User: How can a nanobody grip a protein surface where exposed hydrophobic side chains sit among acids and lysines? The target is a bacterial BMC domain-containing protein.

Target sequence: MFALGFIETQGFTAVFEAIDSACKAANVEVIGKEKLGGGYVTVVIRGDVAAVKAAVEAGVAKVGGLGKLIAGHVIPRPSAAVLSLLPK

Starting nanobody: QVQLQESGGGVVGPGGSLRLACAFSGRTISDYDMAWFRQTPGEERDFVAAIDDDGDDTSYGDFVEGRFTITRDNAKNTVNLQMNFLKPEDTADYYCAAFIVSPLVGYRKYWGQGTQVTVSS

The two are predicted to dock like this:
Amino acid sequence: MFALGFIETQGFTAVFEAIDSACKAANVEVIGKEKLGGGYVTVVIRGDVAAVKAAVEAGVAKVGGLGKLIAGHVIPRPSAAVLSLLPK
Amino acid sequence: QVQLQESGGGVVGPGGSLRLACAFSGRTISDYDMAWFRQTPGEERDFVAAIDDDGDDTSYGDFVEGRFTITRDNAKNTVNLQMNFLKPEDTADYYCAAFIVSPLVGYRKYWGQGTQVTVSS
Repeated sequence: MFALGFIETQGFTAVFEAIDSACKAANVEVIGKEKLGGGYVTVVIRGDVAAVKAAVEAGVAKVGGLGKLIAGHVIPRPSAAVLSLLPK
Repeated sequence: QVQLQESGGGVVGPGGSLRLACAFSGRTISDYDMAWFRQTPGEERDFVAAIDDDGDDTSYGDFVEGRFTITRDNAKNTVNLQMNFLKPEDTADYYCAAFIVSPLVGYRKYWGQGTQVTVSS
């Protein structure tokens, strides 16, 4: 059983700052990155619910401090449909 | 196994130009986002420039002010930083970095050993 976390940023370099902070905060696996067009990028992380919540919180805080945050979100029990939409 | 080797650093007068190169080996560079950072003794590394895997998106640190240009040549496995109108404040060790995120590899970050740029009067 695992959760998914999403951090969406303006610009691809901000997403790496989010990843660094998220991985320092909790034991999570980064499983993908998607370009959304218009300069927006989202990163997808996976782990147990508590770890993912802590990681997303840390990444959101880092990117928010840079003024580049678009969104952060946690899906505690992703459906099969959600899983089918993940980066390859 | 990924290896990054910077070159092109040196000594130049104010207002001069240098072109840094980063040779990427061990894997195919086309899967990686690439960047340049710089560091002076006793300070944290500063972001200089970045270019995404297909070259469509570039980003620069505020201090660059249009003076530097990052480019990549995926066929040659290289990334370059053209630096123009250099100032004494640009004196630093310049590091190439490579970043990858994928379901197969996860998140990986690689650094080169650095090349020194010195701008002196």

Model: It has to cover the greasy groups while leaving nearby charges with partners or water. The site includes the target's helical Phe12, Phe16, Glu17 and Asp20, and strand residues Val30, Lys33 and Lys35. Numbering runs sequentially along each chain, without an antibody scheme.

All structures and changes in binding here are computed, and none has been confirmed by measurement. Each variant is compared with the reference, the best design so far, and every swap is in the binder.

User: What does p.Asp54Asn + p.Tyr107Arg do?

Model: The modelled interface deteriorates, and no reliable pose emerges. In the starting design, CDR2's Asp54 forms a salt bridge with target Lys35, while CDR3's Tyr107 rests on target Phe16, Ile19 and Val30 and hydrogen-bonds to Asp20. Neutralizing the acid or bringing charge onto that greasy patch could each be costly.

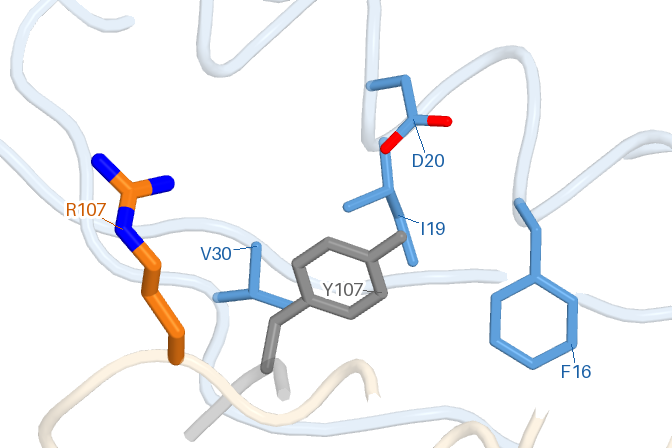
The p.Tyr107Arg swap overlaid on the earlier pose, with the old side chain gray, the new one orange, and target Phe16, Ile19, Asp20 and Val30 blue. Throughout, dashed lines are the polar contacts of just the one model drawn; the text counts only contacts that most of the models share.

User: And p.Phe99Arg + p.Leu104Arg, both in CDR3?

Model: The modelled interface improves, making this the reference. Like the phenylalanine, Arg99 lies against target Phe16, but it adds a salt bridge to Glu17. Arginine's long stem and charged tip plausibly suit those neighbors. Position 104 makes no lasting contact before or after, though its contribution cannot be separated.

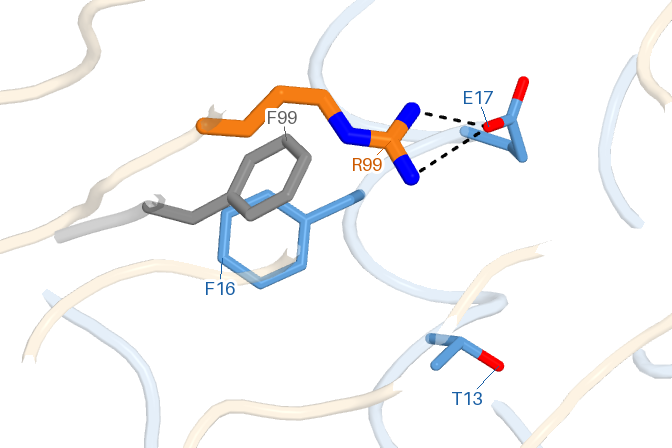
The p.Phe99Arg swap beside target Thr13, Phe16 and Glu17.

User: What about p.Asp57Glu + p.Pro103Leu?

Model: The modelled interface deteriorates sharply, leaving the pose uncertain. In the reference, CDR2's Asp57 hydrogen-bonds to the backbone of target Phe12 and Thr13, and CDR3's Pro103 touches target Lys88. A longer acid may overshoot, and losing proline may loosen the loop.

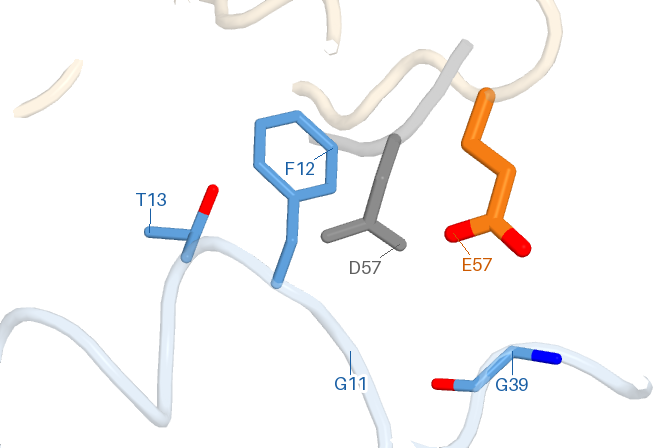
The p.Asp57Glu swap near target Gly11, Phe12 and Thr13.

User: How does p.Asp52Lys + p.Arg99Val + p.Gly106Tyr fare?

Model: A large deterioration follows, with no dependable model of the interface. CDR2's Asp52 pairs with target Lys35, which a lysine would probably repel. Valine cannot keep Arg99's bridge to target Glu17, and tyrosine adds bulk where CDR3's Gly106 only grazes target Val30.

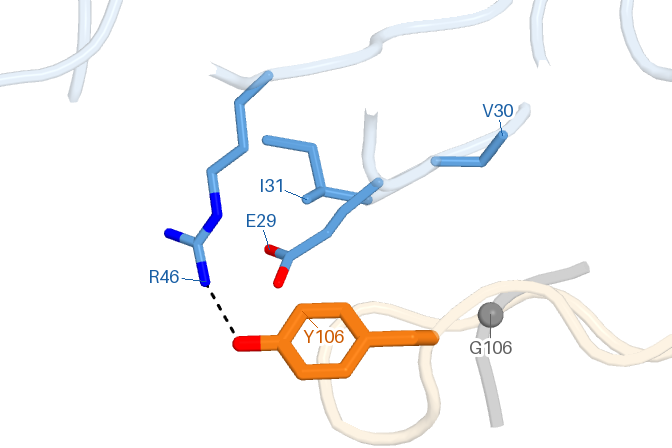
The p.Gly106Tyr swap near target Glu29, Val30, Ile31 and Arg46.

User: Take p.Asp57Leu + p.Tyr107His.

Model: Here the modelled interface deteriorates badly, and the binder's placement is unclear. Leucine's side chain cannot make Asp57's hydrogen bonds to target Phe12 and Thr13. Histidine is more polar than Tyr107 and may cover target Phe16, Ile19 and Val30 less well.

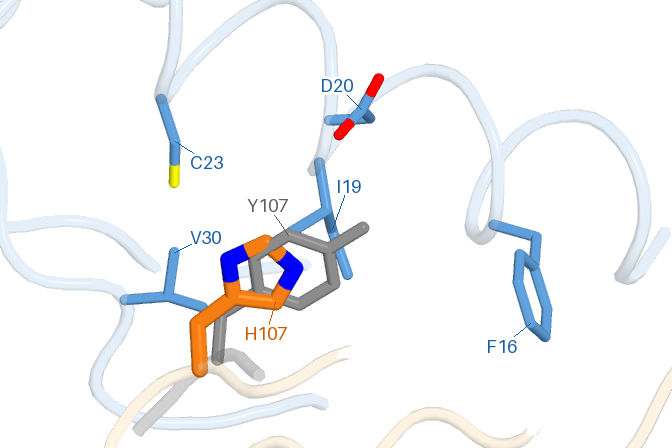
The p.Tyr107His swap beside target Phe16, Ile19 and Val30.

User: What happens with p.Arg99Asn + p.Tyr107Phe?

Model: The modelled interface deteriorates greatly and lacks a trustworthy pose. Phenylalanine keeps the ring that Tyr107 lays on target Phe16, whereas asparagine gives up the length and charge that Arg99 uses to reach target Glu17. That makes position 99 the likelier culprit, without proving it.

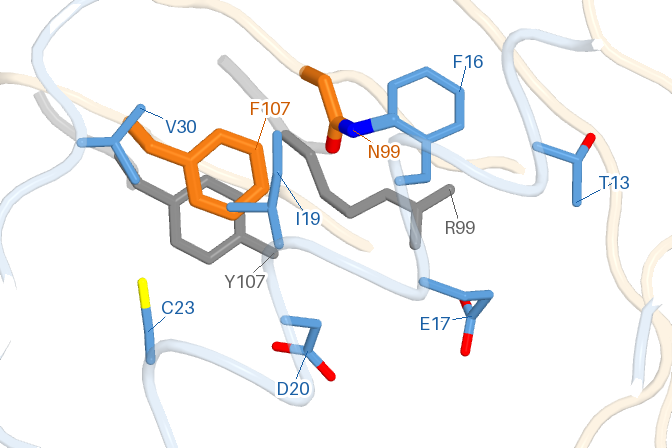
The p.Tyr107Phe and p.Arg99Asn swaps around target Phe16, Glu17 and Ile19.

User: And p.Asp57Tyr + p.Pro103Leu?

Model: The deterioration is steep, with no credible interface modelled. A bulky ring may not fit where Asp57 meets target Gly11, Phe12 and Thr13. However, this variant shares Leu103 with the Glu57 variant, so losing the proline could explain both results.

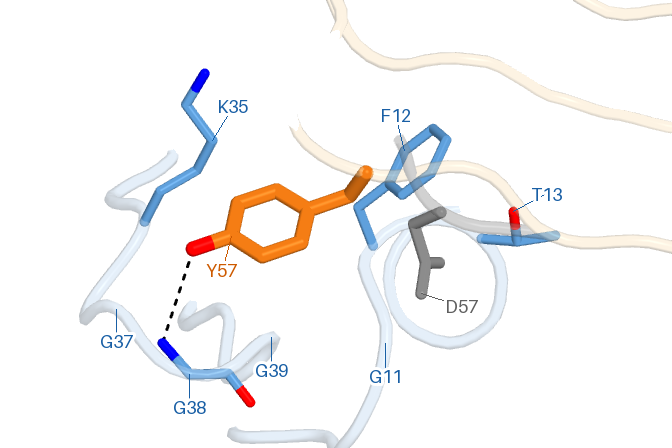
The p.Asp57Tyr swap near target Gly11, Phe12, Thr13 and Lys35.

User: What comes of p.Arg99Val + p.Val101Tyr?

Model: The modelled interface deteriorates heavily, and the pose is unresolved. CDR3's Val101 nestles among target Phe16, Val30, Gly32 and Lys33, with a backbone hydrogen bond to that lysine. Tyrosine may be too large there, while Val99 again removes the charge facing target Glu17.

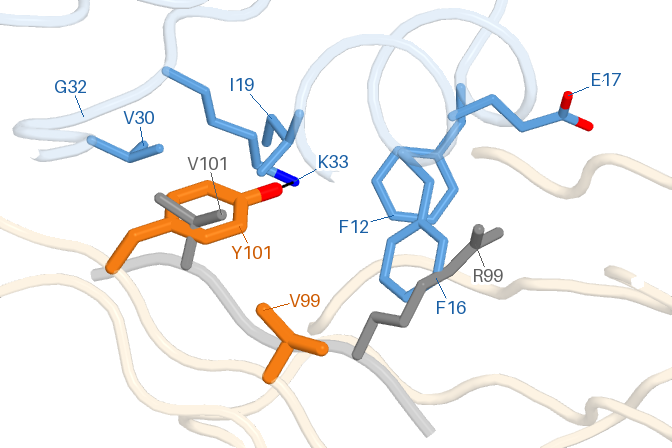
The p.Val101Tyr and p.Arg99Val swaps near target Phe16, Glu17, Val30 and Lys33.

User: Consider p.Ile100Asn + p.Lys109Gln in CDR3.

Model: The modelled interface deteriorates markedly, with no convincing placement. Glutamine cannot keep Lys109's salt bridge to target Asp20. Ile100 only brushes target Phe16, but it might support the loop's shape in a way that asparagine cannot.

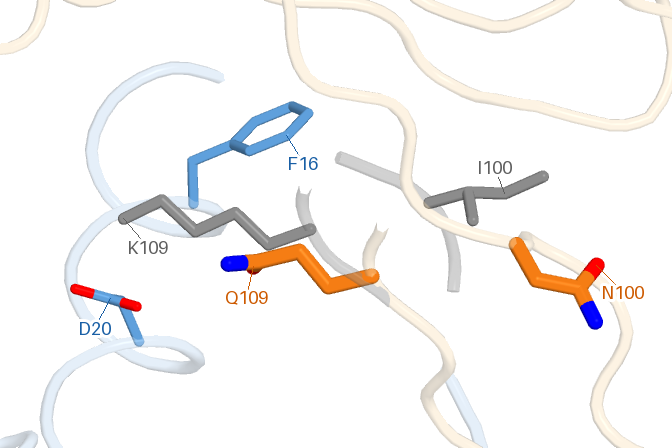
The p.Lys109Gln and p.Ile100Asn swaps near target Phe16 and Asp20.

User: How about p.Ser59Gln + p.Tyr107Leu + p.Arg108Gly?

Model: This improves the modelled interface and becomes the reference. In CDR2, Ser59 hydrogen-bonds to target Thr13. The longer Gln59 keeps that bond, also reaches the threonine's backbone, and lies against both Phe12 and Thr13. Leu107 stays on target Phe16 but trades Ile19 and Val30 for Asp20, and Gly108 grazes Phe16 where arginine made no stable contact.

Neighbors adjust too: binder Val101 gains target Val43 and loses Gly32, while binder Pro103 shifts from target Lys88 to Ile31. Glutamine's reach and a resettled CDR3 may both help, but no swap is isolated.

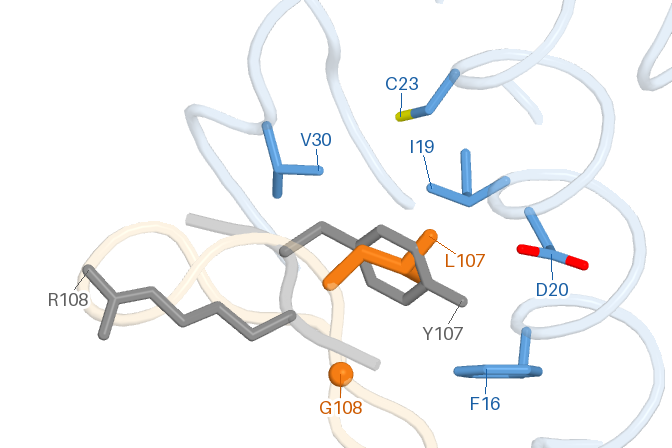
The p.Tyr107Leu and p.Arg108Gly swaps beside target Phe16, Ile19, Asp20 and Val30.

User: What does p.Asp33Asn + p.Asp53Ala give?

Model: The modelled interface deteriorates severely, and the binder adopts a different pose. CDR1's Asp33 and CDR2's Asp53 pair with target Lys33 and Lys35, respectively. In the variant, Asn33 hydrogen-bonds to target Glu34 and Ala53 touches target Leu36, suggesting that the acids help set the binder's orientation.

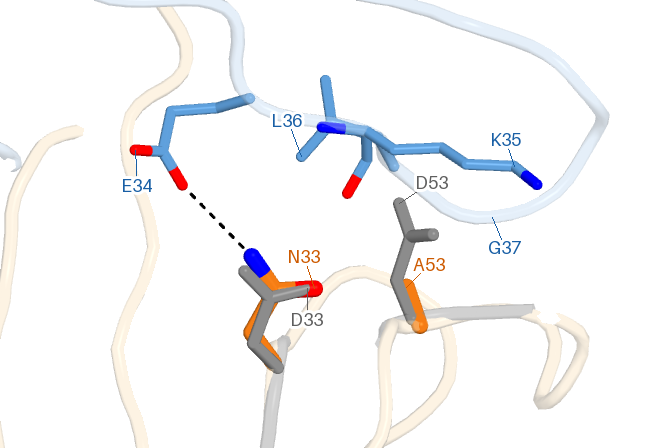
The p.Asp33Asn and p.Asp53Ala swaps near target Glu34, Lys35 and Leu36, with the old binder overlaid on the new pose.

User: And p.Val101Trp + p.Pro103Trp?

Model: The result is a major deterioration, without a settled model of the interface. Val101 sits among target Phe16, Ile19, Val30 and Val43, and Pro103 rests on target Ile31 and Gly32. Tryptophans probably demand more room than this surface offers.

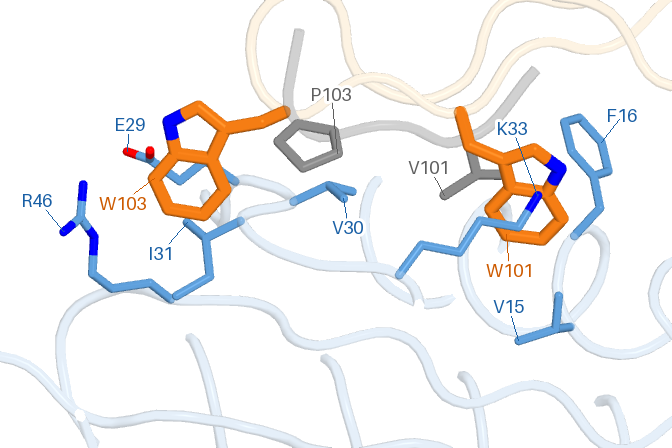
The p.Val101Trp and p.Pro103Trp swaps overlaid on the earlier pose, near target Phe16, Val30 and Ile31.

User: What about p.Val101Ile + p.Lys109Gln?

Model: The modelled interface improves, and both swaps enter the reference. Ile101 keeps valine's hydrophobic partners and also reaches target Val15 and Lys33, so one extra carbon appears to fill the hollow better. Gln109 still touches target Phe16. It gives up the bridge to target Asp20, but also removes a positive charge near target Lys24.

Since Gln109 is tolerated here, Asn100 may explain the earlier deterioration, although the surrounding sequence has changed.

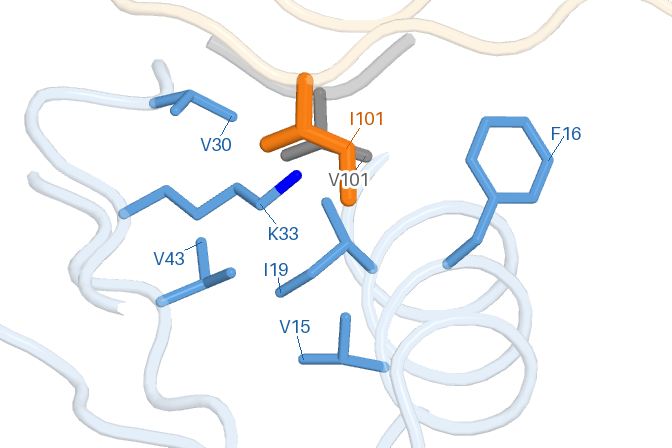
The p.Val101Ile swap among target Val15, Phe16, Ile19, Val30, Lys33 and Val43.

User: How does p.Ile51Phe + p.Asp53Glu + p.Ile100Gln turn out?

Model: The modelled interface deteriorates substantially. The longer Glu53 pairs with target Lys33 instead of Lys35. CDR2's position 51 still just skims target Phe12, as position 100 does Phe16. Elsewhere, binder Gln59 stops packing against target Thr13, and binder Ile101 loses target Val15 and Val30, hinting that the loops sit less snugly.

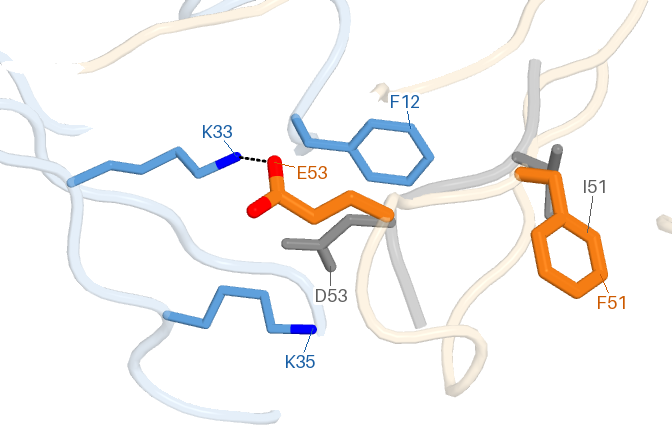
The p.Asp53Glu and p.Ile51Phe swaps near target Phe12, Lys33 and Lys35.

User: Take p.Asp52Phe + p.Gly108Ile.

Model: The modelled interface deteriorates strongly, leaving the docking in doubt. Asp52 both touches target Phe12 and pairs with Lys35, and phenylalanine cannot supply that charge. Isoleucine may also crowd or stiffen the loop where Gly108 passes target Phe16.

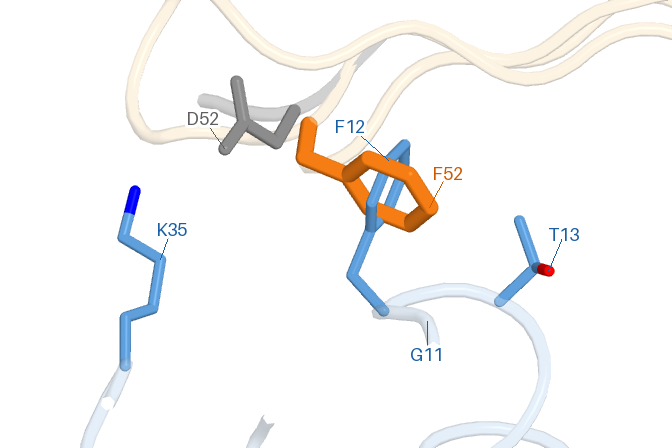
The p.Asp52Phe swap overlaid on the earlier pose, near target Phe12 and Lys35.

User: What follows from p.Asp53Trp + p.Ile101Asp?

Model: A sharp deterioration of the modelled interface, with no reliable pose. Tryptophan removes Asp53's charge beside target Lys35. Aspartate would put a charge in the hollow that Ile101 fills, where target Val15, Ile19 and Val43 offer nothing to compensate for lost water.

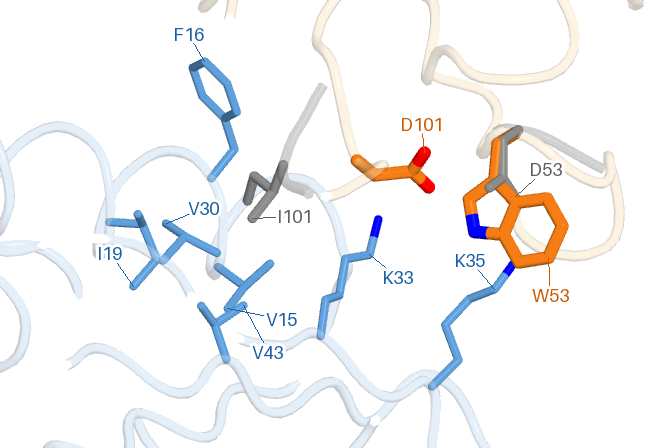
The p.Ile101Asp and p.Asp53Trp swaps overlaid on the earlier pose, near target Phe16, Ile19, Lys35 and Val43.

User: And p.Ile51Phe + p.Arg99Pro?

Model: The modelled interface deteriorates greatly, and no clear arrangement emerges. Proline cannot reproduce Arg99's bridge to target Glu17 and constrains the backbone. Ile51 hardly meets target Phe12, but Phe51 appears in another poor variant, so it may contribute too.

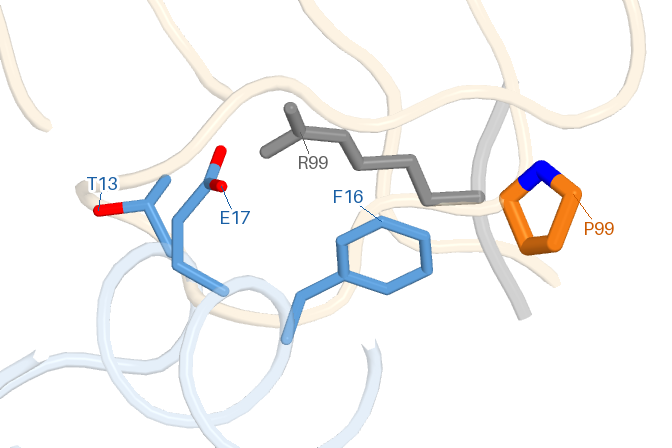
The p.Arg99Pro swap overlaid on the earlier pose, near target Thr13, Phe16 and Glu17.

User: What does p.Gln59Gly + p.Ile100Val + p.Ile101Leu do?

Model: It brings a large deterioration, and the modelled pose is doubtful. Glycine removes the side chain that Gln59 uses to hydrogen-bond with target Phe12 and Thr13. Leucine branches differently from Ile101 and may fit the hollow less well, while Val100 trims a residue at the edge of target Phe16. The blame cannot be divided.

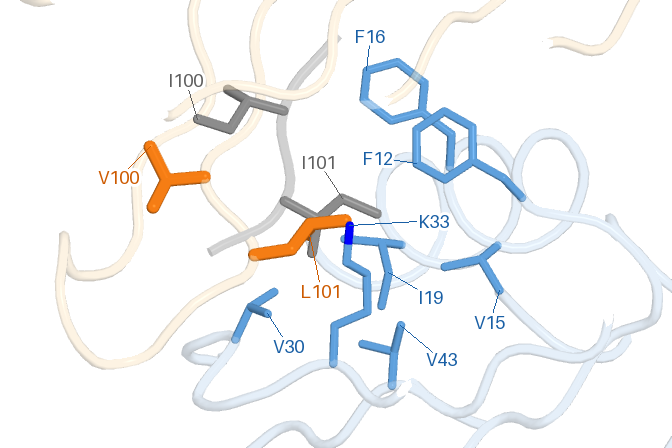
The p.Ile101Leu and p.Ile100Val swaps near target Val15, Phe16, Ile19 and Val43.

User: How about p.Asp54Phe + p.Ser102Leu?

Model: The modelled interface deteriorates steeply. Asp54's bridge to target Lys35 and Ser102's slight touch on target Val30 disappear, and neither replacement finds a stable partner. Binder Ile101 also loses target Val15 and Val43, so the added bulk seems to buy nothing while unsettling CDR3.

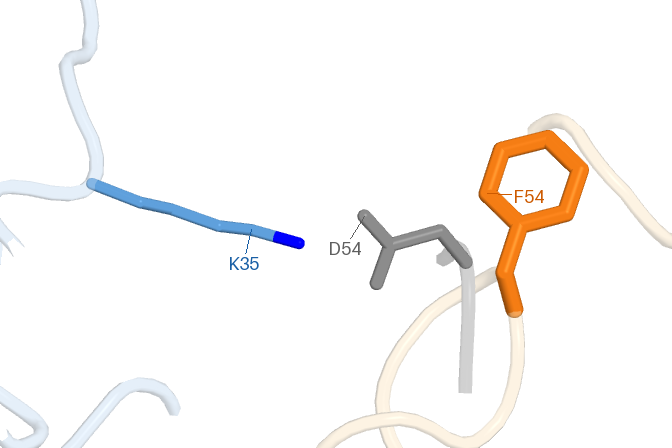
The p.Asp54Phe swap beside target Lys35.

User: Which design is best overall?

Model: The one carrying p.Ser59Gln + p.Phe99Arg + p.Val101Ile + p.Leu104Arg + p.Tyr107Leu + p.Arg108Gly + p.Lys109Gln. Its modelled interface is confidently predicted and greatly improved over the start.

Final nanobody: QVQLQESGGGVVGPGGSLRLACAFSGRTISDYDMAWFRQTPGEERDFVAAIDDDGDDTQYGDFVEGRFTITRDNAKNTVNLQMNFLKPEDTADYYCAARIISPRVGLGQYWGQGTQVTVSS

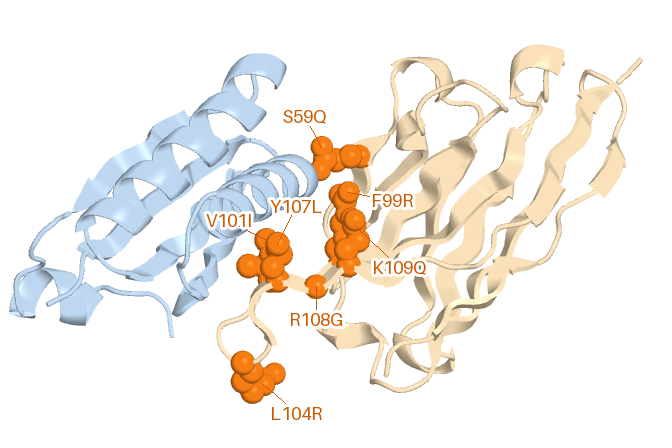
The whole final complex, with the target pale blue, the binder pale orange, and side chains that differ from the start as orange spheres.

User: So what does this target want from a binder?

Model: The predictions favor a snug hydrophobic center flanked by matched charges. Binder Ile101 fills the hollow lined by target Val15, Phe16, Ile19, Val30 and Val43, with Pro103 on target Ile31. Binder Leu107 and Gln109 help cover target Phe16, as does Arg99, whose charge pairs with target Glu17.

Short acids suit the target's lysines: binder Asp33 faces Lys33, and binder Asp52, Asp53 and Asp54 face Lys35. Around target Phe12 and Thr13, the models favor hydrogen bonding from binder Gln59, supported by packing from Ala50, Asp57 and framework Phe47.

Because the swaps come in combinations, single-position rules remain inferences. Still, the predictions argue against removing or lengthening those acids, replacing Arg99 with a short neutral residue or Pro103 with a bulkier one, and putting a large ring or a charge at binder position 101.